# Editing a nanobody against a tail assembly chaperone

The target is a tail assembly chaperone, or possibly one domain of it.

Target sequence: MQSLNFKTPLKTYAINNDESTVIKINTTDYSLVERINKLTERTEALVQKYKNMKPEDVTFEIFLDVDKEIRKEIDYVLGAGVSQGAFGDVNCLSICDDGSMIFENFLNCVVPVIVSDIENAHAQQSKHIEKYLNQAKRLAK

Starting nanobody, numbered sequentially along the chain: QVQLVESGGALVQPGGSLRLSCAASGFTVRFYFMRWYRQAPGKEREWVAGMGLLGKSPSYEDSVKGRFTISRDDARNTVYLQMNSLKPEDTAVYYCNVGRRSDYWGQGTQVTVSS

In silico complex, binder last:
Amino acid sequence: MQSLNFKTPLKTYAINNDESTVIKINTTDYSLVERINKLTERTEALVQKYKNMKPEDVTFEIFLDVDKEIRKEIDYVLGAGVSQGAFGDVNCLSICDDGSMIFENFLNCVVPVIVSDIENAHAQQSKHIEKYLNQAKRLAK
Amino acid sequence: QVQLVESGGALVQPGGSLRLSCAASGFTVRFYFMRWYRQAPGKEREWVAGMGLLGKSPSYEDSVKGRFTISRDDARNTVYLQMNSLKPEDTAVYYCNVGRRSDYWGQGTQVTVSS
């Protein structure tokens, strides 16, 4: 089997200091910021739909279905296996000691860090492009 | 580079209103915890209001609940503090804060409530 290797701008994040649970992100992929934005919007909408239901209409099946949908959204944006590593078999709507849902604590922890790294990488990339364009301008004389 | 610039502080009479603004650059406010703090002369800086990124209602210190409203304009990358029914004890320098990898602060804007 032949391995083809090339350098990538992937950055790895460990969750709760557990190196077996990692998120790998291409921090130069600025389109990821828009996908993260949609992740936060979709998960908020799912939670609001659940919270707006009448108590008699809330079933364990709905609770499980919302968990599955949130996990799918997280894994689609942040990578396969991320939700399983972060939440295990615990329903991600479960309430933590601070009164927040587990998935809310997860996203509120992860999103600012990842977006900050993407924004910093973008700023560095813009400086490199500006330098390159300035060199091209001098040579065009 | 991360920068926060507060504005809108003024001298107002008790019962009056002000809107403070916090213009942010170097980051996108919607993805971060944004907070307002205040510091009266001779006192420690105290938290006033905050808004998170997901699933959390804005939160307020007890003495300002119902009078102050934090909000965000994502298009302008700006956070606001609407302050109504102002009291002399609200007199302070008001600071905007973002928690990223470390805390970033603006320079502050002076609010003075006196007759």

All structures here are computed, and every outcome reflects a predicted interface rather than a measured affinity.

## Round 1: Gly55Lys and Lys56Ser

Together, Gly55Lys and Lys56Ser in the binder's CDR2 are favored by the calculation, and the variant becomes the current lead. Gly55 only grazed the target, while Lys56 hydrogen-bonded to the target's Ser100. Now both positions bond to the target's Glu44 through their backbones, and the Ser56 side chain bonds to Glu44 and Gln48. The binder's Ser57 also gains a hydrogen bond to the target's Glu104. A short hydroxyl side chain seems well suited to this polar patch, though the credit belongs to the pair.

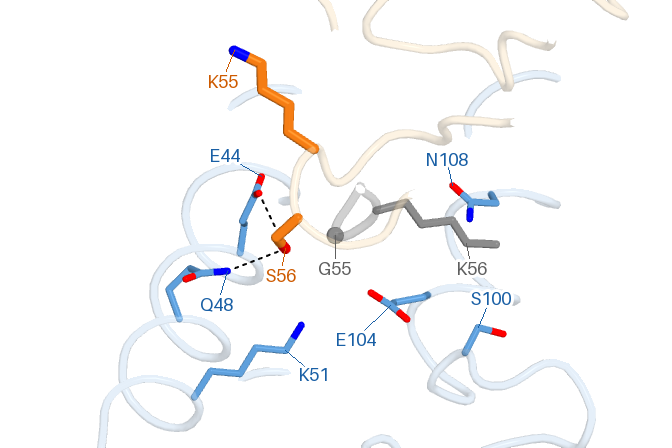
Gly55Lys and Lys56Ser, with old side chains in gray, new ones in orange and target residues, including Glu44, Gln48 and Glu104, in blue. In every panel, a dashed line is a polar contact in that particular model; the discussion ignores those that don't recur across predictions.

## Round 2: Phe31Ile and Arg101Ser

The calculation strongly disfavors Phe31Ile in CDR1 combined with Arg101Ser in CDR3, so the current lead stays. The variant has no reliable pose to inspect. In the lead, Phe31 lies against the target's Val33, Ile36, Asn37, Val111 and Val115, while Arg101 rests on Asn120. A smaller, branched isoleucine may fail to cover that largely hydrophobic surface, but the two substitutions are not tested separately.

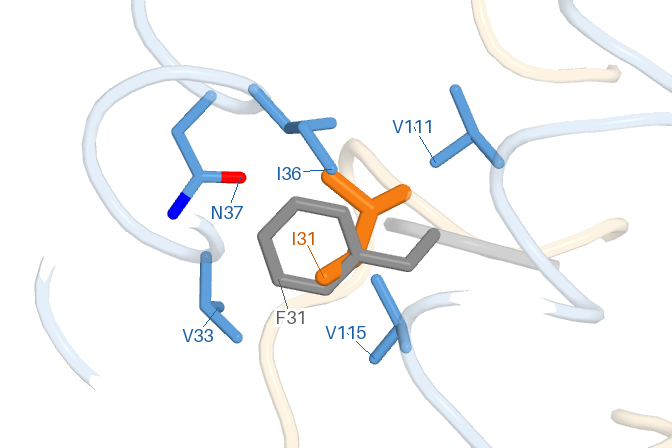
Phe31Ile beside the target's Val33, Ile36, Asn37, Val111 and Val115.

## Round 3: Arg30Lys and Arg101Lys

Arg30Lys and Arg101Lys yield a design that is favored by the calculation and takes over as the current lead. Arg30, in CDR1, lay against the target's Asn37 and hydrogen-bonded to both Asn37 and Thr40; Lys30 keeps just the bond to Asn37. Lys101 merely brushes the target's Ser116 and Asn120. Both positions remain positively charged, and the thinner contacts do not explain the gain.

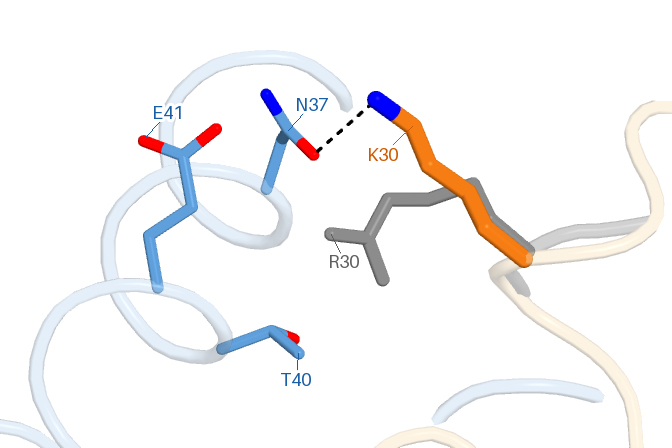
Arg30Lys with the target's Asn37, Thr40 and Glu41.

## Round 4: Leu54Trp and Lys101Asp

The combination of Leu54Trp and Lys101Asp is heavily disfavored and is dropped. The binder shifts on the target. Leu54 sat against the target's Glu44, Phe103 and Glu104, whereas Trp54 lands on Val33 and Val115, and the bonds from binder positions 55 and 56 to Glu44 disappear. Asp101 hardly touches the target's Asp98. Tryptophan may be too large for the leucine's site, although the charge reversal at 101 could also contribute.

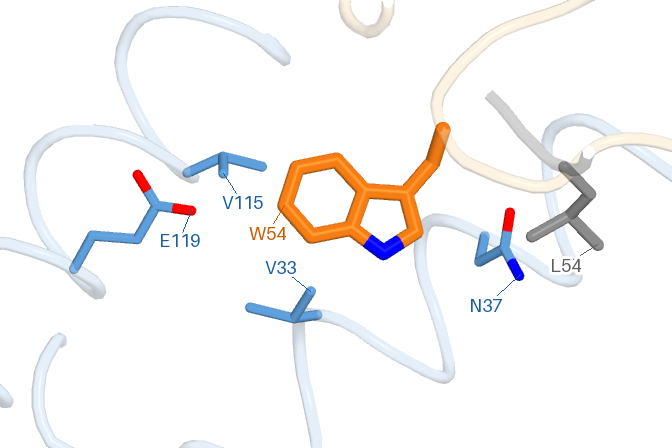
Leu54Trp, with the old binder laid onto the new pose, near the target's Val33, Asn37, Val115 and Glu119.

## Round 5: Lys55Tyr

On its own, Lys55Tyr is sharply disfavored by the calculation, leaving the current lead in place. Lys55 hydrogen-bonds to the target's Glu44 through its backbone, which tyrosine could in principle do too, yet no dependable pose emerges. Perhaps the rigid ring crowds the target helix, or the positive charge is missed beside an acidic surface.

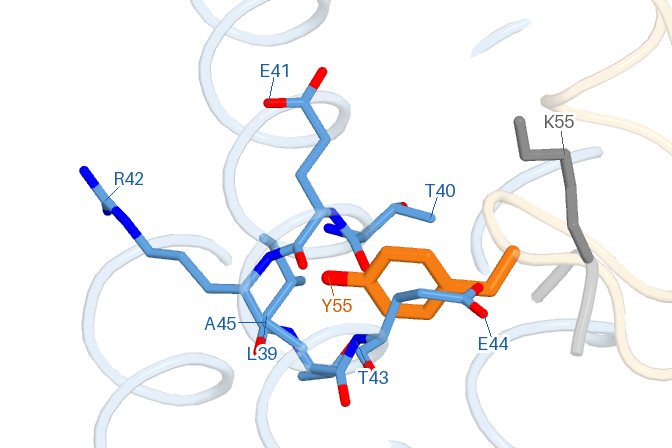
Lys55Tyr, with the variant laid onto the earlier design's pose, beside target residues Leu39 through Ala45.

## Round 6: Gly52Leu and Ser57Arg

Gly52Leu with Ser57Arg, both in CDR2, is disfavored and is not kept. Like the glycine before it, Leu52 scarcely touches the target's Asn108. Arg57 leans on the target's Ser100 and Glu104 but loses the serine's hydrogen bond to Glu104, and the binder's Ser56 loses its side-chain bond to Glu44. New contacts between the binder's Arg100 and the target's Ser116 do not make up for this. The added bulk may disturb the loop's hydrogen bonding.

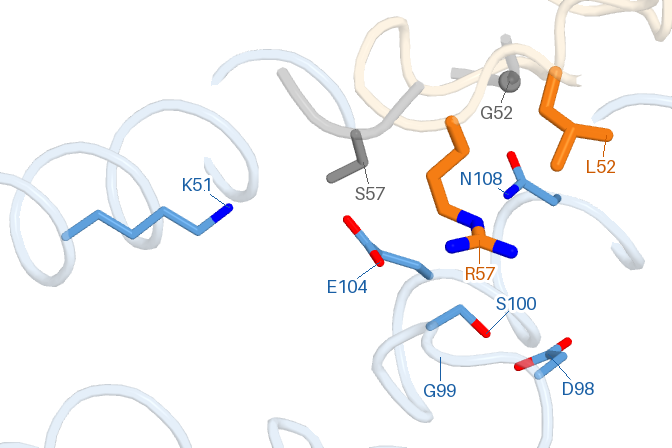
Gly52Leu and Ser57Arg among target residues including Ser100, Glu104 and Asn108.

## Round 7: Lys30Glu

The calculation comes down strongly against Lys30Glu, and the current lead is unchanged. Lys30 donates a hydrogen bond to the target's Asn37; with glutamate, the binder cannot be placed with confidence. Arginine and lysine both support a pose here, which suggests that charge matters. Glutamate cannot act as the same kind of donor, and it may be repelled by the target's nearby Glu41.

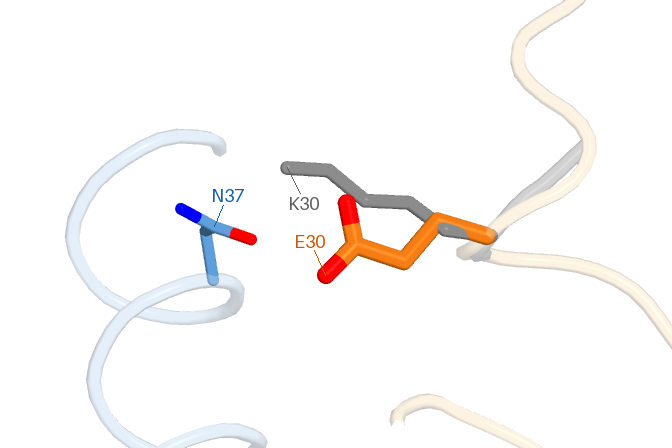
Lys30Glu, with the variant laid onto the earlier design's pose, next to the target's Asn37.

## Round 8: Leu53Phe and Arg100Lys

Leu53Phe in CDR2 plus Arg100Lys in CDR3 is disfavored by a wide margin and set aside. Again, the prediction settles on no trustworthy pose. In the current lead, Leu53 nestles against the target's Thr40, Leu107 and Val111, with a backbone bond to Asn108, and Arg100 forms a salt bridge with Glu119. A flat ring may fit poorly where leucine sits, and lysine may not reproduce arginine's reach. Either could be responsible.

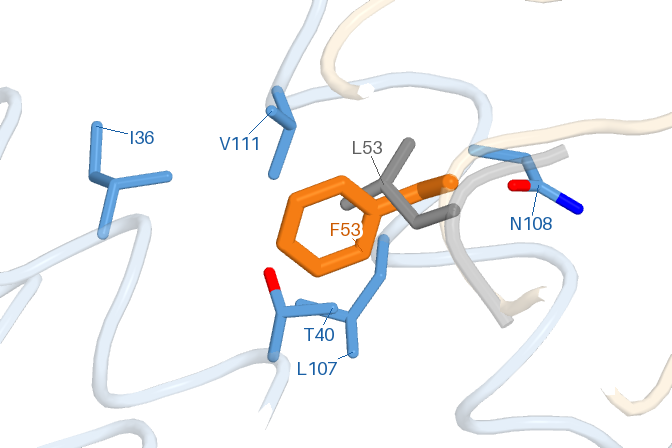
Leu53Phe with the target's Ile36, Thr40, Leu107, Asn108 and Val111.

## Round 9: Phe33Trp and Gly52Ala

Paired, Phe33Trp and Gly52Ala are disfavored by the calculation, so neither carries forward. Phe33, in CDR1, rested on the target's Asn108, but Trp33 finds no consistent contact, and Ala52 still only skims Asn108. The binder's Leu54 loses the target's Phe103, while positions 55 and 56 lose their backbone bonds to Glu44. Enlarging these side chains appears to displace CDR2 without adding useful contact.

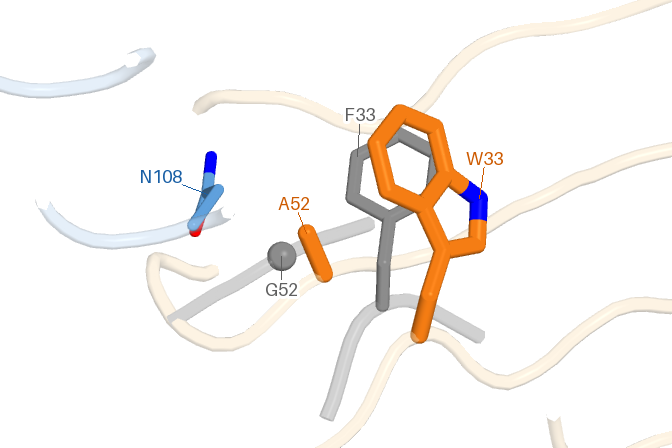
Phe33Trp and Gly52Ala near the target's Asn108.

## Round 10: Phe33Pro

Phe33Pro is favored by the calculation, making this variant the current lead. Proline keeps the contact with the target's Asn108 and adds one with Pro112, while the binder's Arg100 gains a hydrogen bond to the target's Ser116. The compact ring probably fits closer to the helix than an aromatic side chain does, and its restricted backbone may steady CDR1.

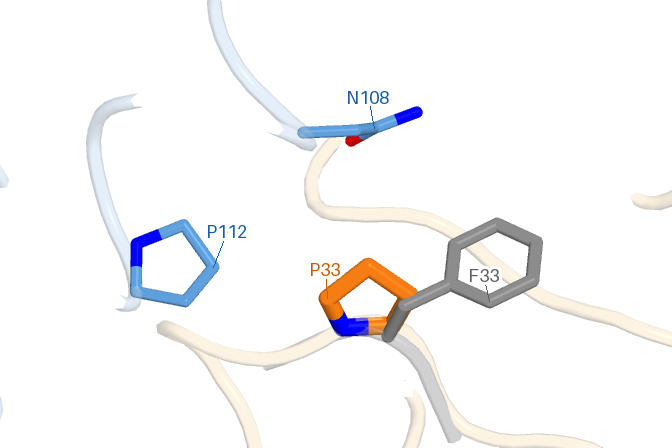
Phe33Pro beside the target's Asn108 and Pro112.

## Round 11: Lys101Gly

The calculation favors Lys101Gly, and the current lead now carries it. Neither lysine nor glycine makes a lasting target contact here, so the effect looks indirect. The binder's Arg100 trades its hydrogen bond to the target's Ser116 for one to Asn120, and the binder's Ser56 settles against the target's Gln48. Glycine's flexibility may help CDR3 position the neighboring arginine.

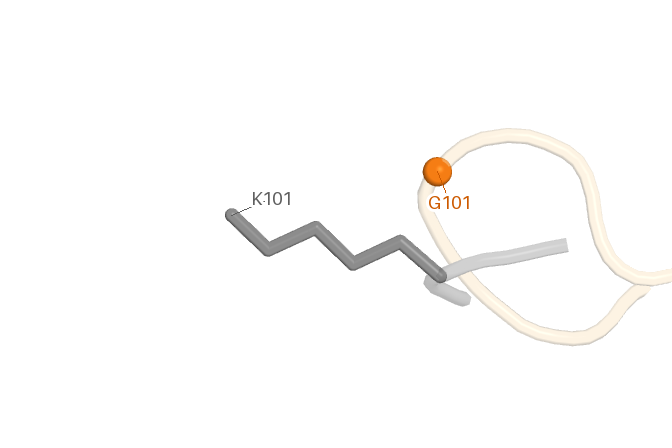
Lys101Gly, with the old binder laid onto the new pose and no target residue close enough to be drawn.

## Round 12: Tyr32Phe

Tyr32Phe, which removes just a hydroxyl from CDR1, is strongly disfavored and is discarded. Tyr32 lies across the target's Pro112, Val115, Ser116 and Glu119, hydrogen-bonding to the Ser116 backbone and to Glu119. Phe32 retains only the packing on Pro112 and Val115. The binder's Thr28 also loses its bonds to Glu119, and Ser56 its side-chain bond to Glu44. The hydroxyl seems to anchor a network extending well beyond its own partners.

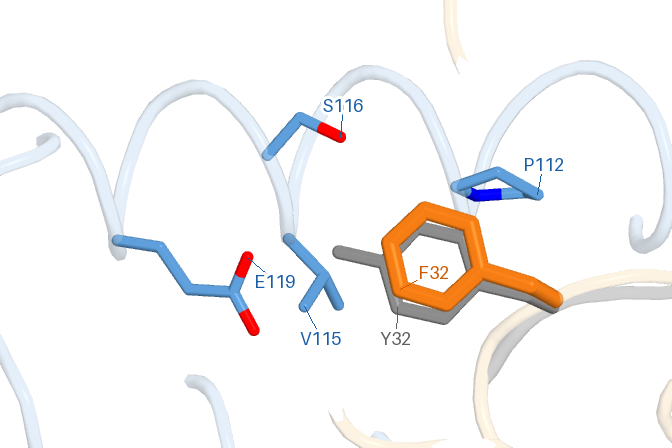
Tyr32Phe with the target's Pro112, Val115, Ser116 and Glu119.

## Round 13: Leu53Tyr

With Leu53Tyr, the design is heavily disfavored by the calculation, and the current lead holds. Tyrosine preserves leucine's contacts with the target's Leu107, Asn108 and Val111, and adds hydrogen bonds to Thr40 and the Ile36 backbone. Its neighbors rearrange, however. The binder's Pro33 leaves Asn108, and Leu54 gives up the target's Glu44 and Phe103 for Leu107 and Asn108. The larger ring probably pushes the loops out of place, at a cost the new bonds cannot repay.

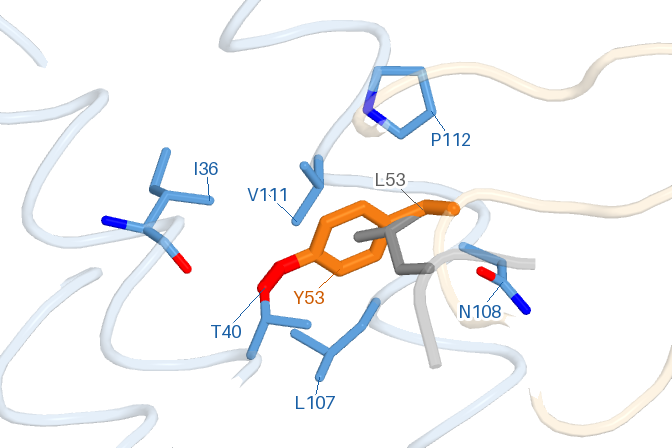
Leu53Tyr among the target's Ile36, Thr40, Leu107, Asn108, Val111 and Pro112.

## Round 14: Tyr32Leu and Leu54Ile

The calculation strongly disfavors Tyr32Leu together with Leu54Ile, and both are left behind. Of the tyrosine's partners on the target, Leu32 keeps only Pro112. Ile54 stays on the target's Glu44 and Glu104 but misses Phe103. The binder's Thr28 loses its backbone bond to Glu119 and Ser56 its bonds to Glu44, though Lys30 gains a salt bridge with the target's Glu41. Given round 12, losing the tyrosine could account for the drop, so isoleucine's share is uncertain.

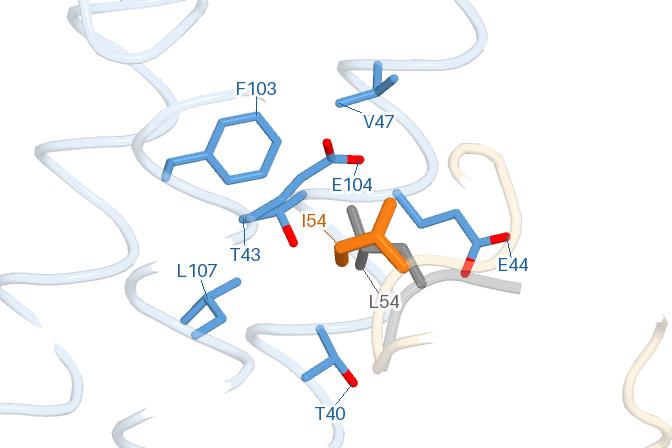
Leu54Ile with target residues including Glu44, Phe103, Glu104 and Leu107.

## Round 15: Ser56Ala and Arg100Ser

Ser56Ala and Arg100Ser are jointly disfavored, so the current lead stands. Ala56 still touches the target's Gln48 and bonds through its backbone to Glu44, and now Lys51, but it lacks the hydroxyl that also held Glu44. Arg100 engaged the target's Ser116, Glu119 and Asn120, whereas Ser100 only grazes Pro112. The binder's Thr28 loses its bonds to Glu119, and Tyr32 its packing there. Arginine may help organize that cluster, but its role is not isolated here.

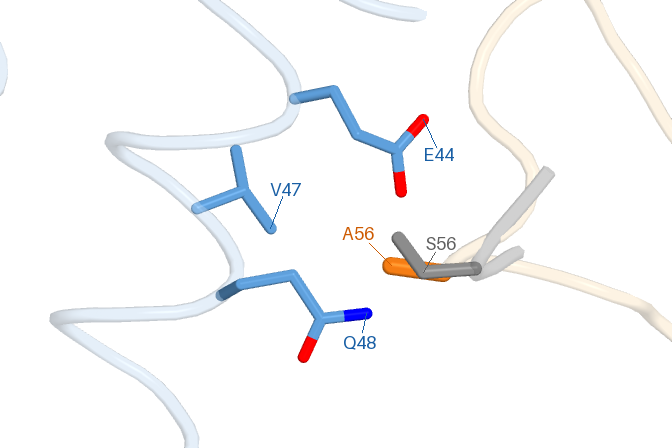
Ser56Ala beside the target's Glu44, Val47 and Gln48.

## What this target wants from a binder

The best design overall comes from round 11. It carries Arg30Lys, Phe33Pro, Gly55Lys, Lys56Ser and Arg101Gly, has a confidently predicted interface, and is strongly favored over the start.

Final sequence: QVQLVESGGALVQPGGSLRLSCAASGFTVKFYPMRWYRQAPGKEREWVAGMGLLKSSPSYEDSVKGRFTISRDDARNTVYLQMNSLKPEDTAVYYCNVGRGSDYWGQGTQVTVSS

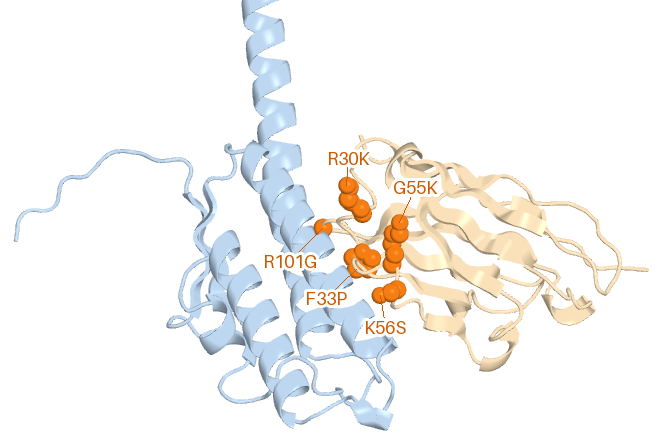
The whole final complex, with the target in pale blue, the binder in pale orange and side chains that differ from the start as orange spheres.

The predictions favor a hydrophobic center flanked by polar anchors on the target's helices. In the center, the binder's Phe31 covers the target's Val33, Ile36, Val111 and Val115, compact Pro33 meets Asn108 and Pro112, and Leu53 and Leu54 span the surface around Phe103 and Leu107.

On one flank, the target's Glu119 is held by the binder's Thr28, Tyr32 and Arg100, with the tyrosine hydroxyl the most clearly supported requirement. On the other, the binder's Lys55 backbone and small, polar Ser56 and Ser57 engage the target's Glu44, Gln48, Lys51 and Glu104. The predictions also favor a positive hydrogen-bond donor at binder position 30, facing the target's Asn37, and glycine at 101.

The calculation disfavors glutamate at binder position 30, phenylalanine at 32 and tyrosine at 53 or 55. Larger residues at 33, 52, 54 and 57, and replacements for Phe31 or Arg100, also fare poorly, though only in paired substitutions. Overall, the predictions favor side chains that fit without displacing the anchors, even over ones that add contacts of their own.